A binder for this site on a bacterial MIP18 family-like domain-containing protein has to cover aromatic and aliphatic side chains, spread over helices and loops, while accommodating the polar amides and charges among them. The binder here is a nanobody, numbered sequentially rather than by an antibody scheme. All structures and effects described are unverified predictions from a structural model.

Target sequence: MELKEKVAQALTQVIDPETSLDVMRMRLVTDLNVTDDGVVSLTFIPSSPVCPLGFQLAISIQEAIKRVEGVKDIKIDVKNFVYAEQVKMALEQNK

Starting nanobody: QVQLQESGGGLVQAGGSLRLSCAASGTTISGDAVGWYRQAPGKEREFVATIFPGGGTIYADSVKGRFTISRDNAKNTVYLQMNSLKPEDTAVYYCAVLRVLDRRRVRSRIYWGQGTQVTVSS

The predicted pose of the binder on its target:
């Protein structure tokens, strides 16, 4: 299984507790890319621009990707979210 | 408009504990996310912890299990309990209020306190 497929599969384990759907099915993750040397990039757009659950989902997305063998770096952009800058800071620090 | 006063900093030996307080005046902050950040000399300010209006919390990995953020809405105050302190925790600690200004335009603002010094000696 290619690394990108493993990352996408890991992301299906990240469940939004309000909908019981995973973040991939809800289309909260866009522009997913994985390089051959293990750099994962994506854009997270929460379904609500103001709900704190978006913050926790972004953290869970990074944690799920970190567990995938072969991942060397993770770059998550966050758009359309009132806490975007704070989330990005936390994600960078917790890499 | 939003005035934040941190207190509870000081000098402590490694392994010790401190409790920081962030008291807000001029407005009620019960509806805001409130965070703690820290900055050591010559380094960028870094995230420590955030508590959301619903009680959810997020921590930097470097402090998980040692620090606890909490909120007392009746006192309009947020706390950071810091246990098992290490010399690398030495920094000025800042309280920050993260307020949603406009849900439709996705606008928020951060309001900072003046900071309180925490020094952890070996």
């Amino acid at each position: 299984m290619e690394l990108k497929e493993k990352v996408a599969q890991a992301l299906t384990q990240v469940i939004d507790p309000e909908t019981s759907l995973d973040v991939m099915r809800m289309r909260l993750v866009t522009d997913l890319n994985v390089t051959d040397d293990g750099v994962v990039s994506l854009t997270f757009i929460p379904s609500s621009p103001v709900c704190p659950l978006g913050f926790q989902l972004a953290i869970s997305i990074q944690e799920a990707i970190k567990r995938v063998e072969g991942v060397k770096d993770i770059k998550i952009d966050v758009k359309n979210f009132v806490y975007a800058e704070q989330v990005k800071m936390a994600l960078e620090q917790n890499k | 408009q939003v005035q934040l006063q941190e207190s509870g900093g000081g000098l402590v030996q490694a392994g010790g504990s401190l409790r920081l307080s962030c008291a807000a005046s001029g407005t009620t902050i019960s509806g805001d996310a409130v965070g703690w950040y820290r900055q050591a000399p010559g380094k960028e300010r870094e995230f420590v912890a955030t508590i959301f209006p619903g009680g959810g919390t997020i921590y930097a990995d470097s402090v998980k299990g040692r620090f606890t953020i909490s909120r007392d809405n009746a006192k309009n105050t947020v706390y950071l309990q810091m246990n098992s302190l290490k010399p690398e925790d030495t920094a000025v600690y800042y309280c920050a209020v993260l307020r949603v200004l406009d849900r439709r335009r996705v606008r928020s603002r951060i309001y900072w306190g003046q900071g309180t010094q925490v020094t952890v000696s070996s």

In the starting model, the binder's CDR2 lies against the target's P52, F55, Q56 and I59, and reaches Y83 alongside CDR1. CDR3 covers the target's P49, V50, N80 to Y83 and Q86, while the framework meets target M89, A90 and Q93. Substitutions are all in the binder, each variant being built on and compared with the best design so far.

The predicted effect of V106->A with S108->T, both in CDR3, is a large reduction in target engagement. V106 rests against target P49, N80, F81 and V82, and S108 hydrogen-bonds to the V82 backbone. The variant cannot be placed reliably. Alanine may cover too little, or threonine's extra methyl may crowd the hydrogen bond.

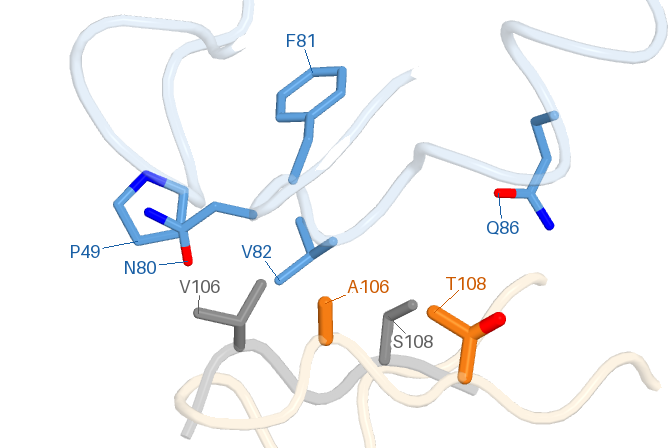
V106->A and S108->T near target P49, N80, F81 and V82, with old side chains gray, new ones orange and target residues blue. The close-ups each come from a single predicted structure, whose polar contacts are dashed; the description keeps to bonds found in a majority of the models.

Following A33->I in CDR1 and L98->F in CDR3, the binder is expected to bind far less tightly. Both original residues touch target Y83, and L98 also meets Q86. No dependable pose emerges, perhaps because one or both larger side chains lack room around the tyrosine.

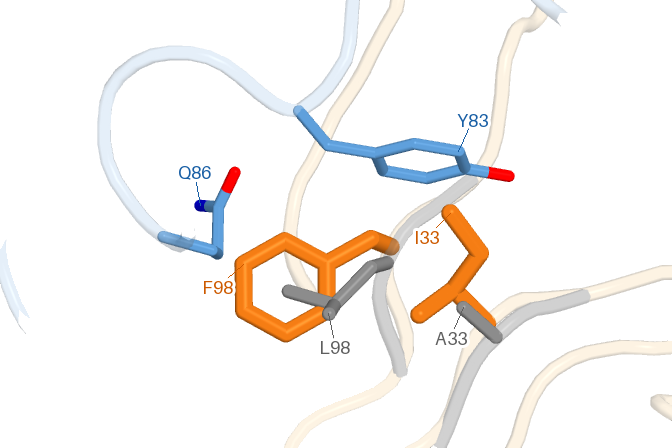
A33->I and L98->F, overlaid on the earlier pose, with target Y83 and Q86.

Combining I58->R in CDR2 with R103->K in CDR3 greatly hurts predicted binding. I58 contacts target F55, Q56 and I59, while R103 leans on target V50. The variant's position is uncertain. A charge on the largely nonpolar patch under residue 58 is a plausible cause, although the substitutions are not separated.

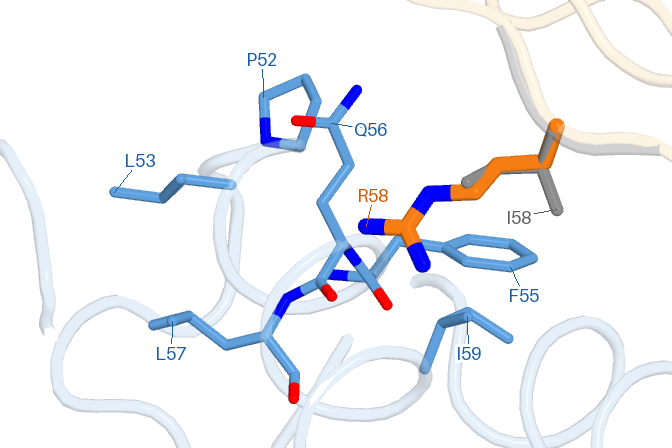
I58->R, overlaid on the earlier pose, with target F55, Q56 and I59.

With F52->L in CDR2, modelled engagement falls sharply. The binder's F52 sits among three target rings, P52, F55 and Y83. Leucine yields no reliable pose, suggesting that hydrophobicity without a broad, flat face is insufficient here.

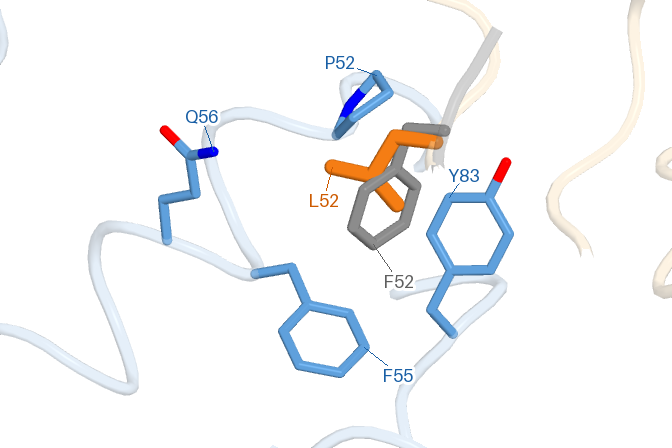
F52->L, overlaid on the earlier pose, with target P52, F55 and Y83.

Following G56->S in CDR2, the binder is predicted to bind more tightly. Glycine makes no consistent contact, whereas serine grazes target P52. So light a touch explains little, though replacing a flexible glycine may steady the loop. This variant becomes the best design so far.

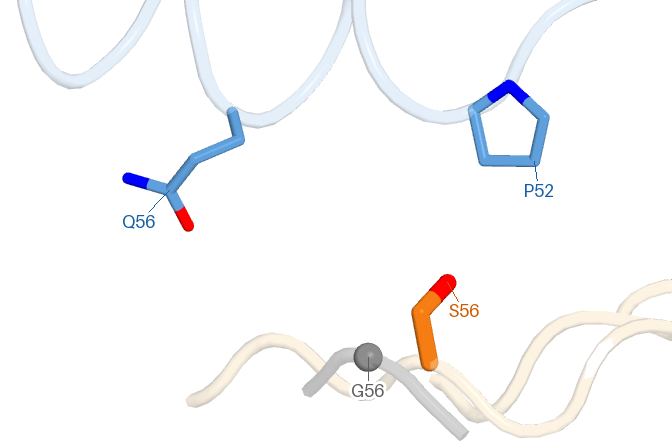
G56->S with target P52 and Q56.

The substitution L98->V in CDR3 helps predicted binding. Valine keeps leucine's contacts with target Y83 and Q86. In the framework, R45 now reaches target M89, and S62 hydrogen-bonds to target Q93. The shorter side chain may let the nanobody settle closer, and it is carried forward with S56.

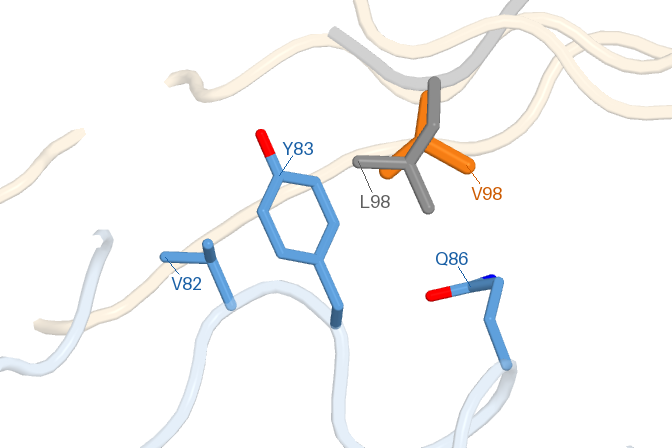
L98->V with target V82, Y83 and Q86.

The computed effect of V98->D with I110->S, both in CDR3, is much weaker engagement. Aspartate still contacts target Y83 and Q86 and adds a hydrogen bond to Q86, while residue 110 only brushes Q86 in either form. The new bond may not repay the cost of stripping water from a carboxylate, but I110->S could also contribute.

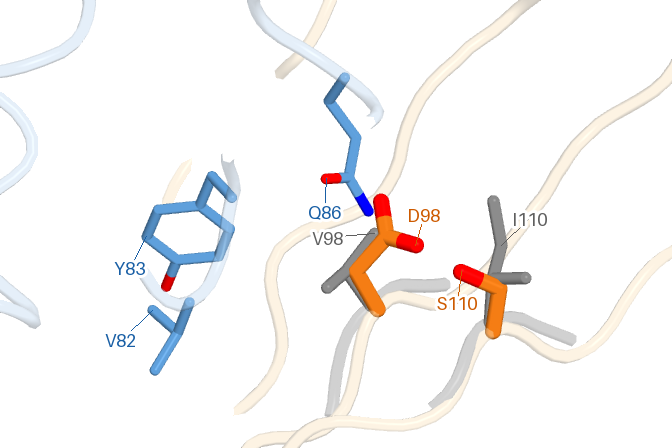
V98->D and I110->S with target V82, Y83 and Q86.

Following F52->Y in CDR2, binding is expected to be far weaker. The fit against target P52, F55 and Y83 gives way to an uncertain pose. Tyrosine differs only by a hydroxyl, so this cluster apparently lacks either space or a polar partner for it.

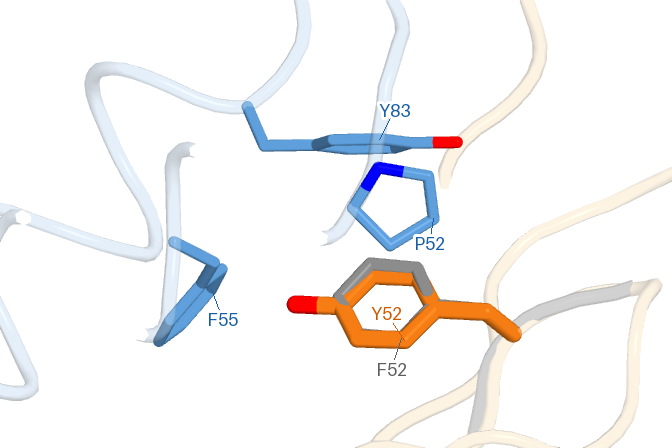
F52->Y, overlaid on the earlier pose, with target P52, F55 and Y83.

Pairing P53->E in CDR2 with S108->A in CDR3 severely hurts modelled binding. Residue 53 skims target Y83 before and after. Alanine cannot make serine's hydrogen bond to the target V82 backbone and hardly reaches that residue, and the framework contacts of R45 and S62 disappear. The missing hydroxyl is a likely factor, although losing proline may also loosen CDR2.

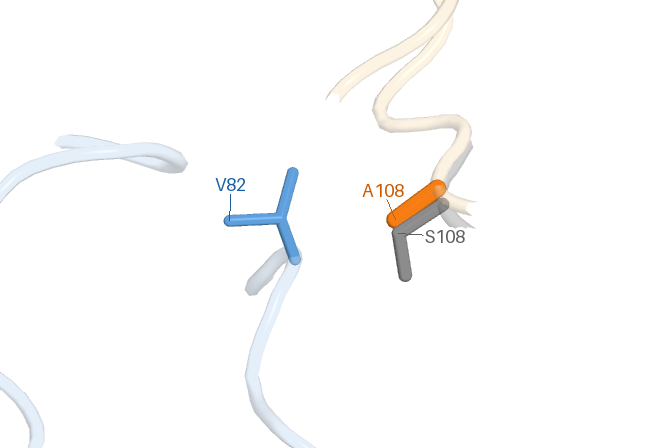
S108->A with target V82.

When F52->L is made on the design carrying S56 and V98, predicted engagement is again greatly reduced. No trustworthy pose replaces the arrangement around target P52, F55 and Y83, so those two substitutions do not appear to compensate for the ring.

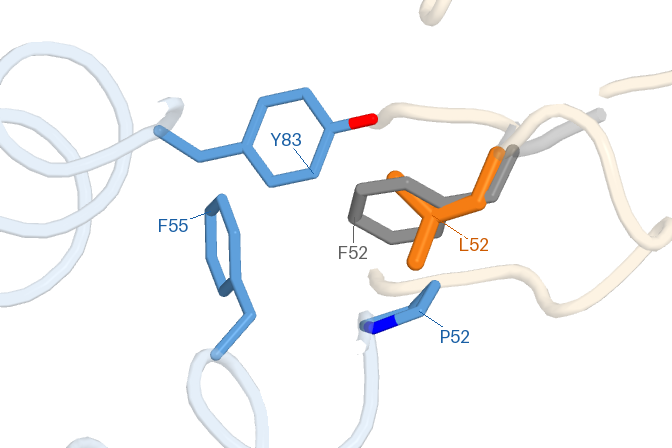
F52->L in the S56 and V98 background, overlaid on the earlier pose, with target P52, F55 and Y83.

Following I58->G in CDR2, the binder is predicted to bind much less tightly. Isoleucine lies against target F55 and Q56 in this background, and without it the complex is poorly defined. Glycine presumably leaves that surface uncovered and may make the strand more flexible.

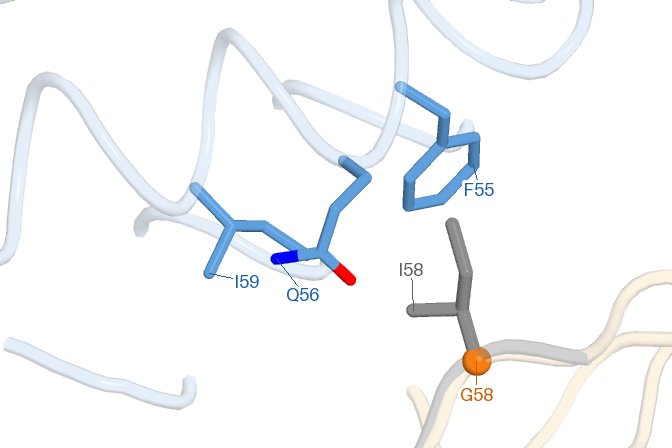
I58->G, overlaid on the earlier pose, with target F55, Q56 and I59.

Together, A33->V in CDR1 and R107->L in CDR3 badly hurt computed binding. The nanobody adopts a different pose. Residue 33 moves from target Y83 to Q56, and residue 107, previously just within reach of target V82, lands on target I15 and P17. Crowding at Y83 would fit both this result and the A33->I variant, but neither isolates position 33.

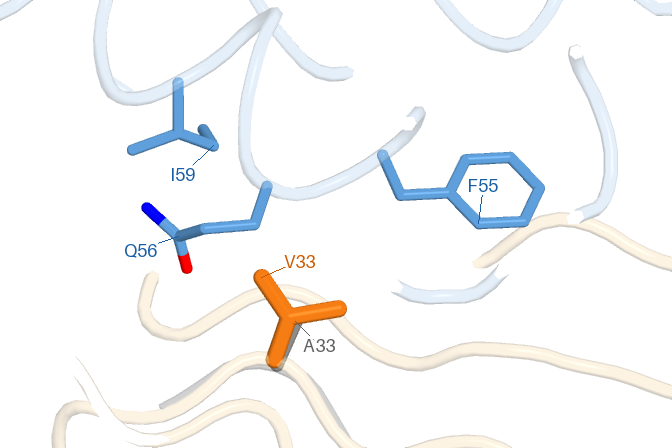
A33->V with target F55, Q56 and I59, the old binder overlaid on the new pose.

The predicted effect of R103->S in CDR3 is reduced engagement. Arginine rests on target V50, whereas serine makes only glancing contact with P49 and V50. R45 also loses target M89, and S62 its hydrogen bond to target Q93. The local change does not readily explain these distant losses.

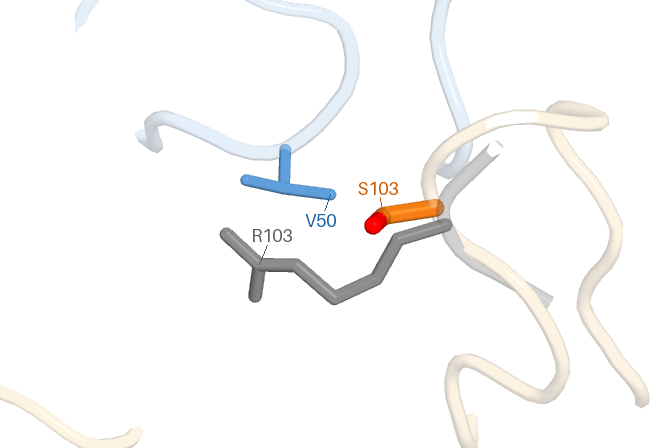
R103->S with target V50.

Following P53->F in CDR2 and the reversion V98->L in CDR3, binding is expected to weaken greatly. Phenylalanine loses proline's faint contact with target Y83, while leucine still meets Y83 and Q86. The R45 and S62 contacts that arrived with valine vanish, consistent with a preference for the shorter residue, though P53->F may share responsibility.

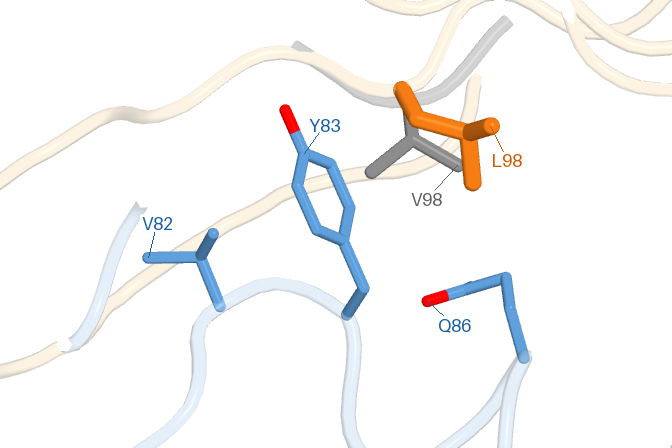
V98->L with target V82, Y83 and Q86.

On its own, S108->L in CDR3 greatly hurts predicted binding. Serine touches target V82 and hydrogen-bonds to its backbone, whereas the leucine variant finds no settled position. Together with the threonine and alanine variants, this suggests a need for both small size and a hydroxyl.

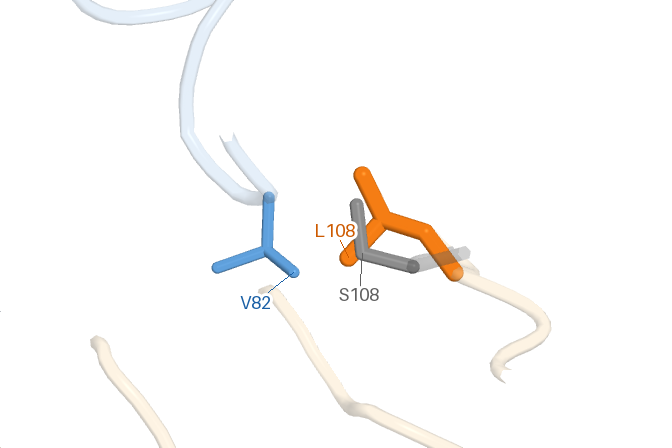
S108->L, overlaid on the earlier pose, with target V82.

With Y59->H in CDR2 and R103->A in CDR3, modelled engagement improves. Binder residue 59 has no consistent target contact in either form, and alanine trades arginine's contact with target V50 for a light touch on P49 and V50. These contacts do not explain the gain, particularly as serine touches similarly and fares worse. Neither substitution can be credited alone, and both enter the best design so far.

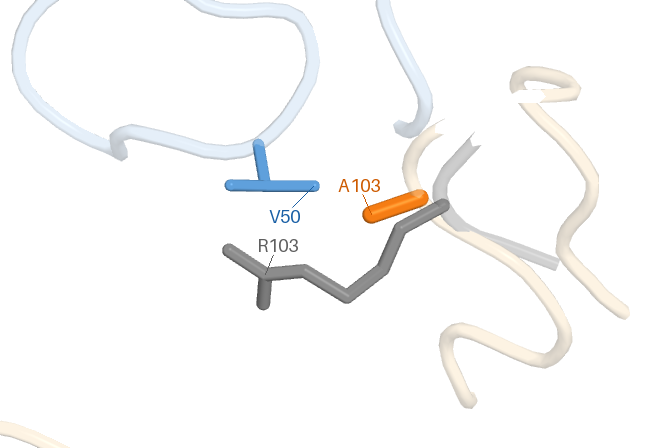
R103->A with target V50.

Following A103->E in CDR3, the binder is predicted to bind less tightly. Glutamate makes fuller contact with target V50, and F47 gains a backbone hydrogen bond to target Q93. However, E46 loses its hydrogen bond to Q93, R45 leaves target M89, and I58 leaves target I59. The longer side chain may shift the binder at a net cost.

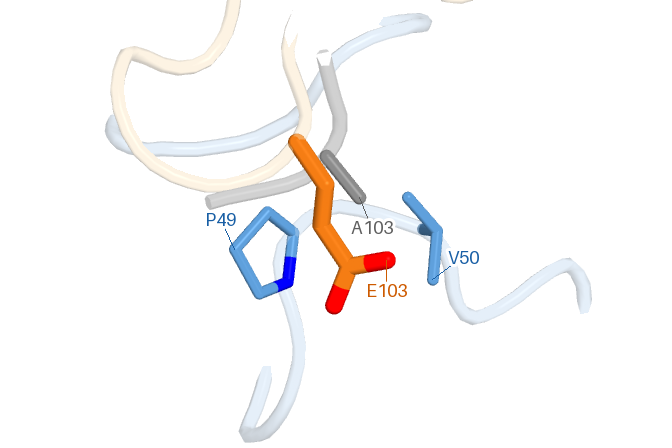
A103->E with target P49 and V50.

The substitution A103->Y in CDR3 strongly hurts computed binding. Tyrosine also lies against target V50, and the same F47 hydrogen bond appears. Meanwhile, T50 separates from target F55, I58 from target I59, and D61 loses a backbone hydrogen bond to target N94. Added contact at V50 again seems to be offset by a poorer fit elsewhere.

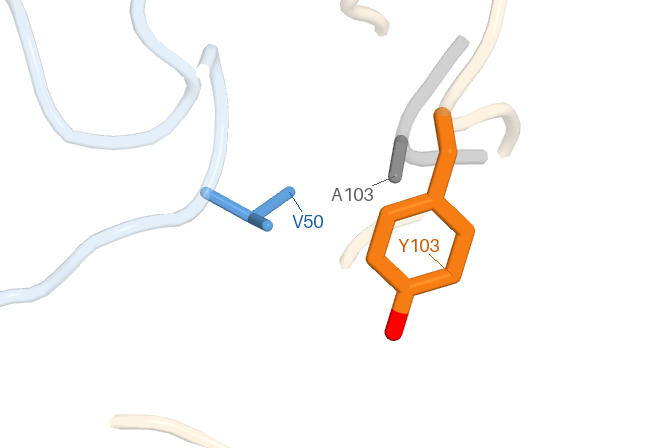
A103->Y with target V50.

The best design overall carries G56->S, Y59->H, L98->V and R103->A. It is predicted to bind far better than the starting nanobody, and its interface is modelled with confidence.

Final nanobody: QVQLQESGGGLVQAGGSLRLSCAASGTTISGDAVGWYRQAPGKEREFVATIFPGGSTIHADSVKGRFTISRDNAKNTVYLQMNSLKPEDTAVYYCAVVRVLDARRVRSRIYWGQGTQVTVSS

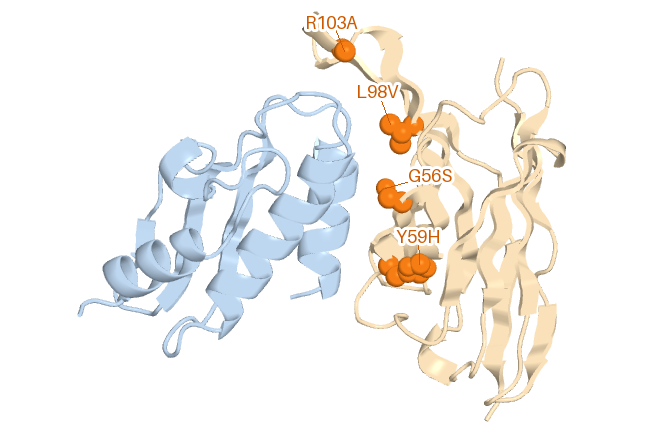
The final complex, with the target pale blue, the binder pale orange and side chains that differ from the start as orange spheres.

For this target, the predictions favor phenylalanine at binder position 52, among target P52, F55 and Y83, and a hydrophobic side chain such as isoleucine at 58, over target F55 and I59. Beside target Y83 they favor compact nonpolar residues, with valine at 98 and, less certainly, alanine at 33. Target V82 is served by S108, which hydrogen-bonds to its backbone, and by valines at 100 and 106, neither tested alone. Serine is preferred to glycine at 56, and alanine to glutamate or tyrosine at 103, at least alongside H59. The framework completes the interface, with Y37, R45 and F47 on target M89, and E46 and S62 hydrogen-bonding to target Q93.

The models argue against leucine or tyrosine at 52, glycine at 58 and bulk at 108. On the weaker evidence of paired substitutions, they also discourage charge at 58 or 98, larger residues at 33 and replacing P53. An extra local contact is not expected to help if it disturbs the fit across the rest of the site.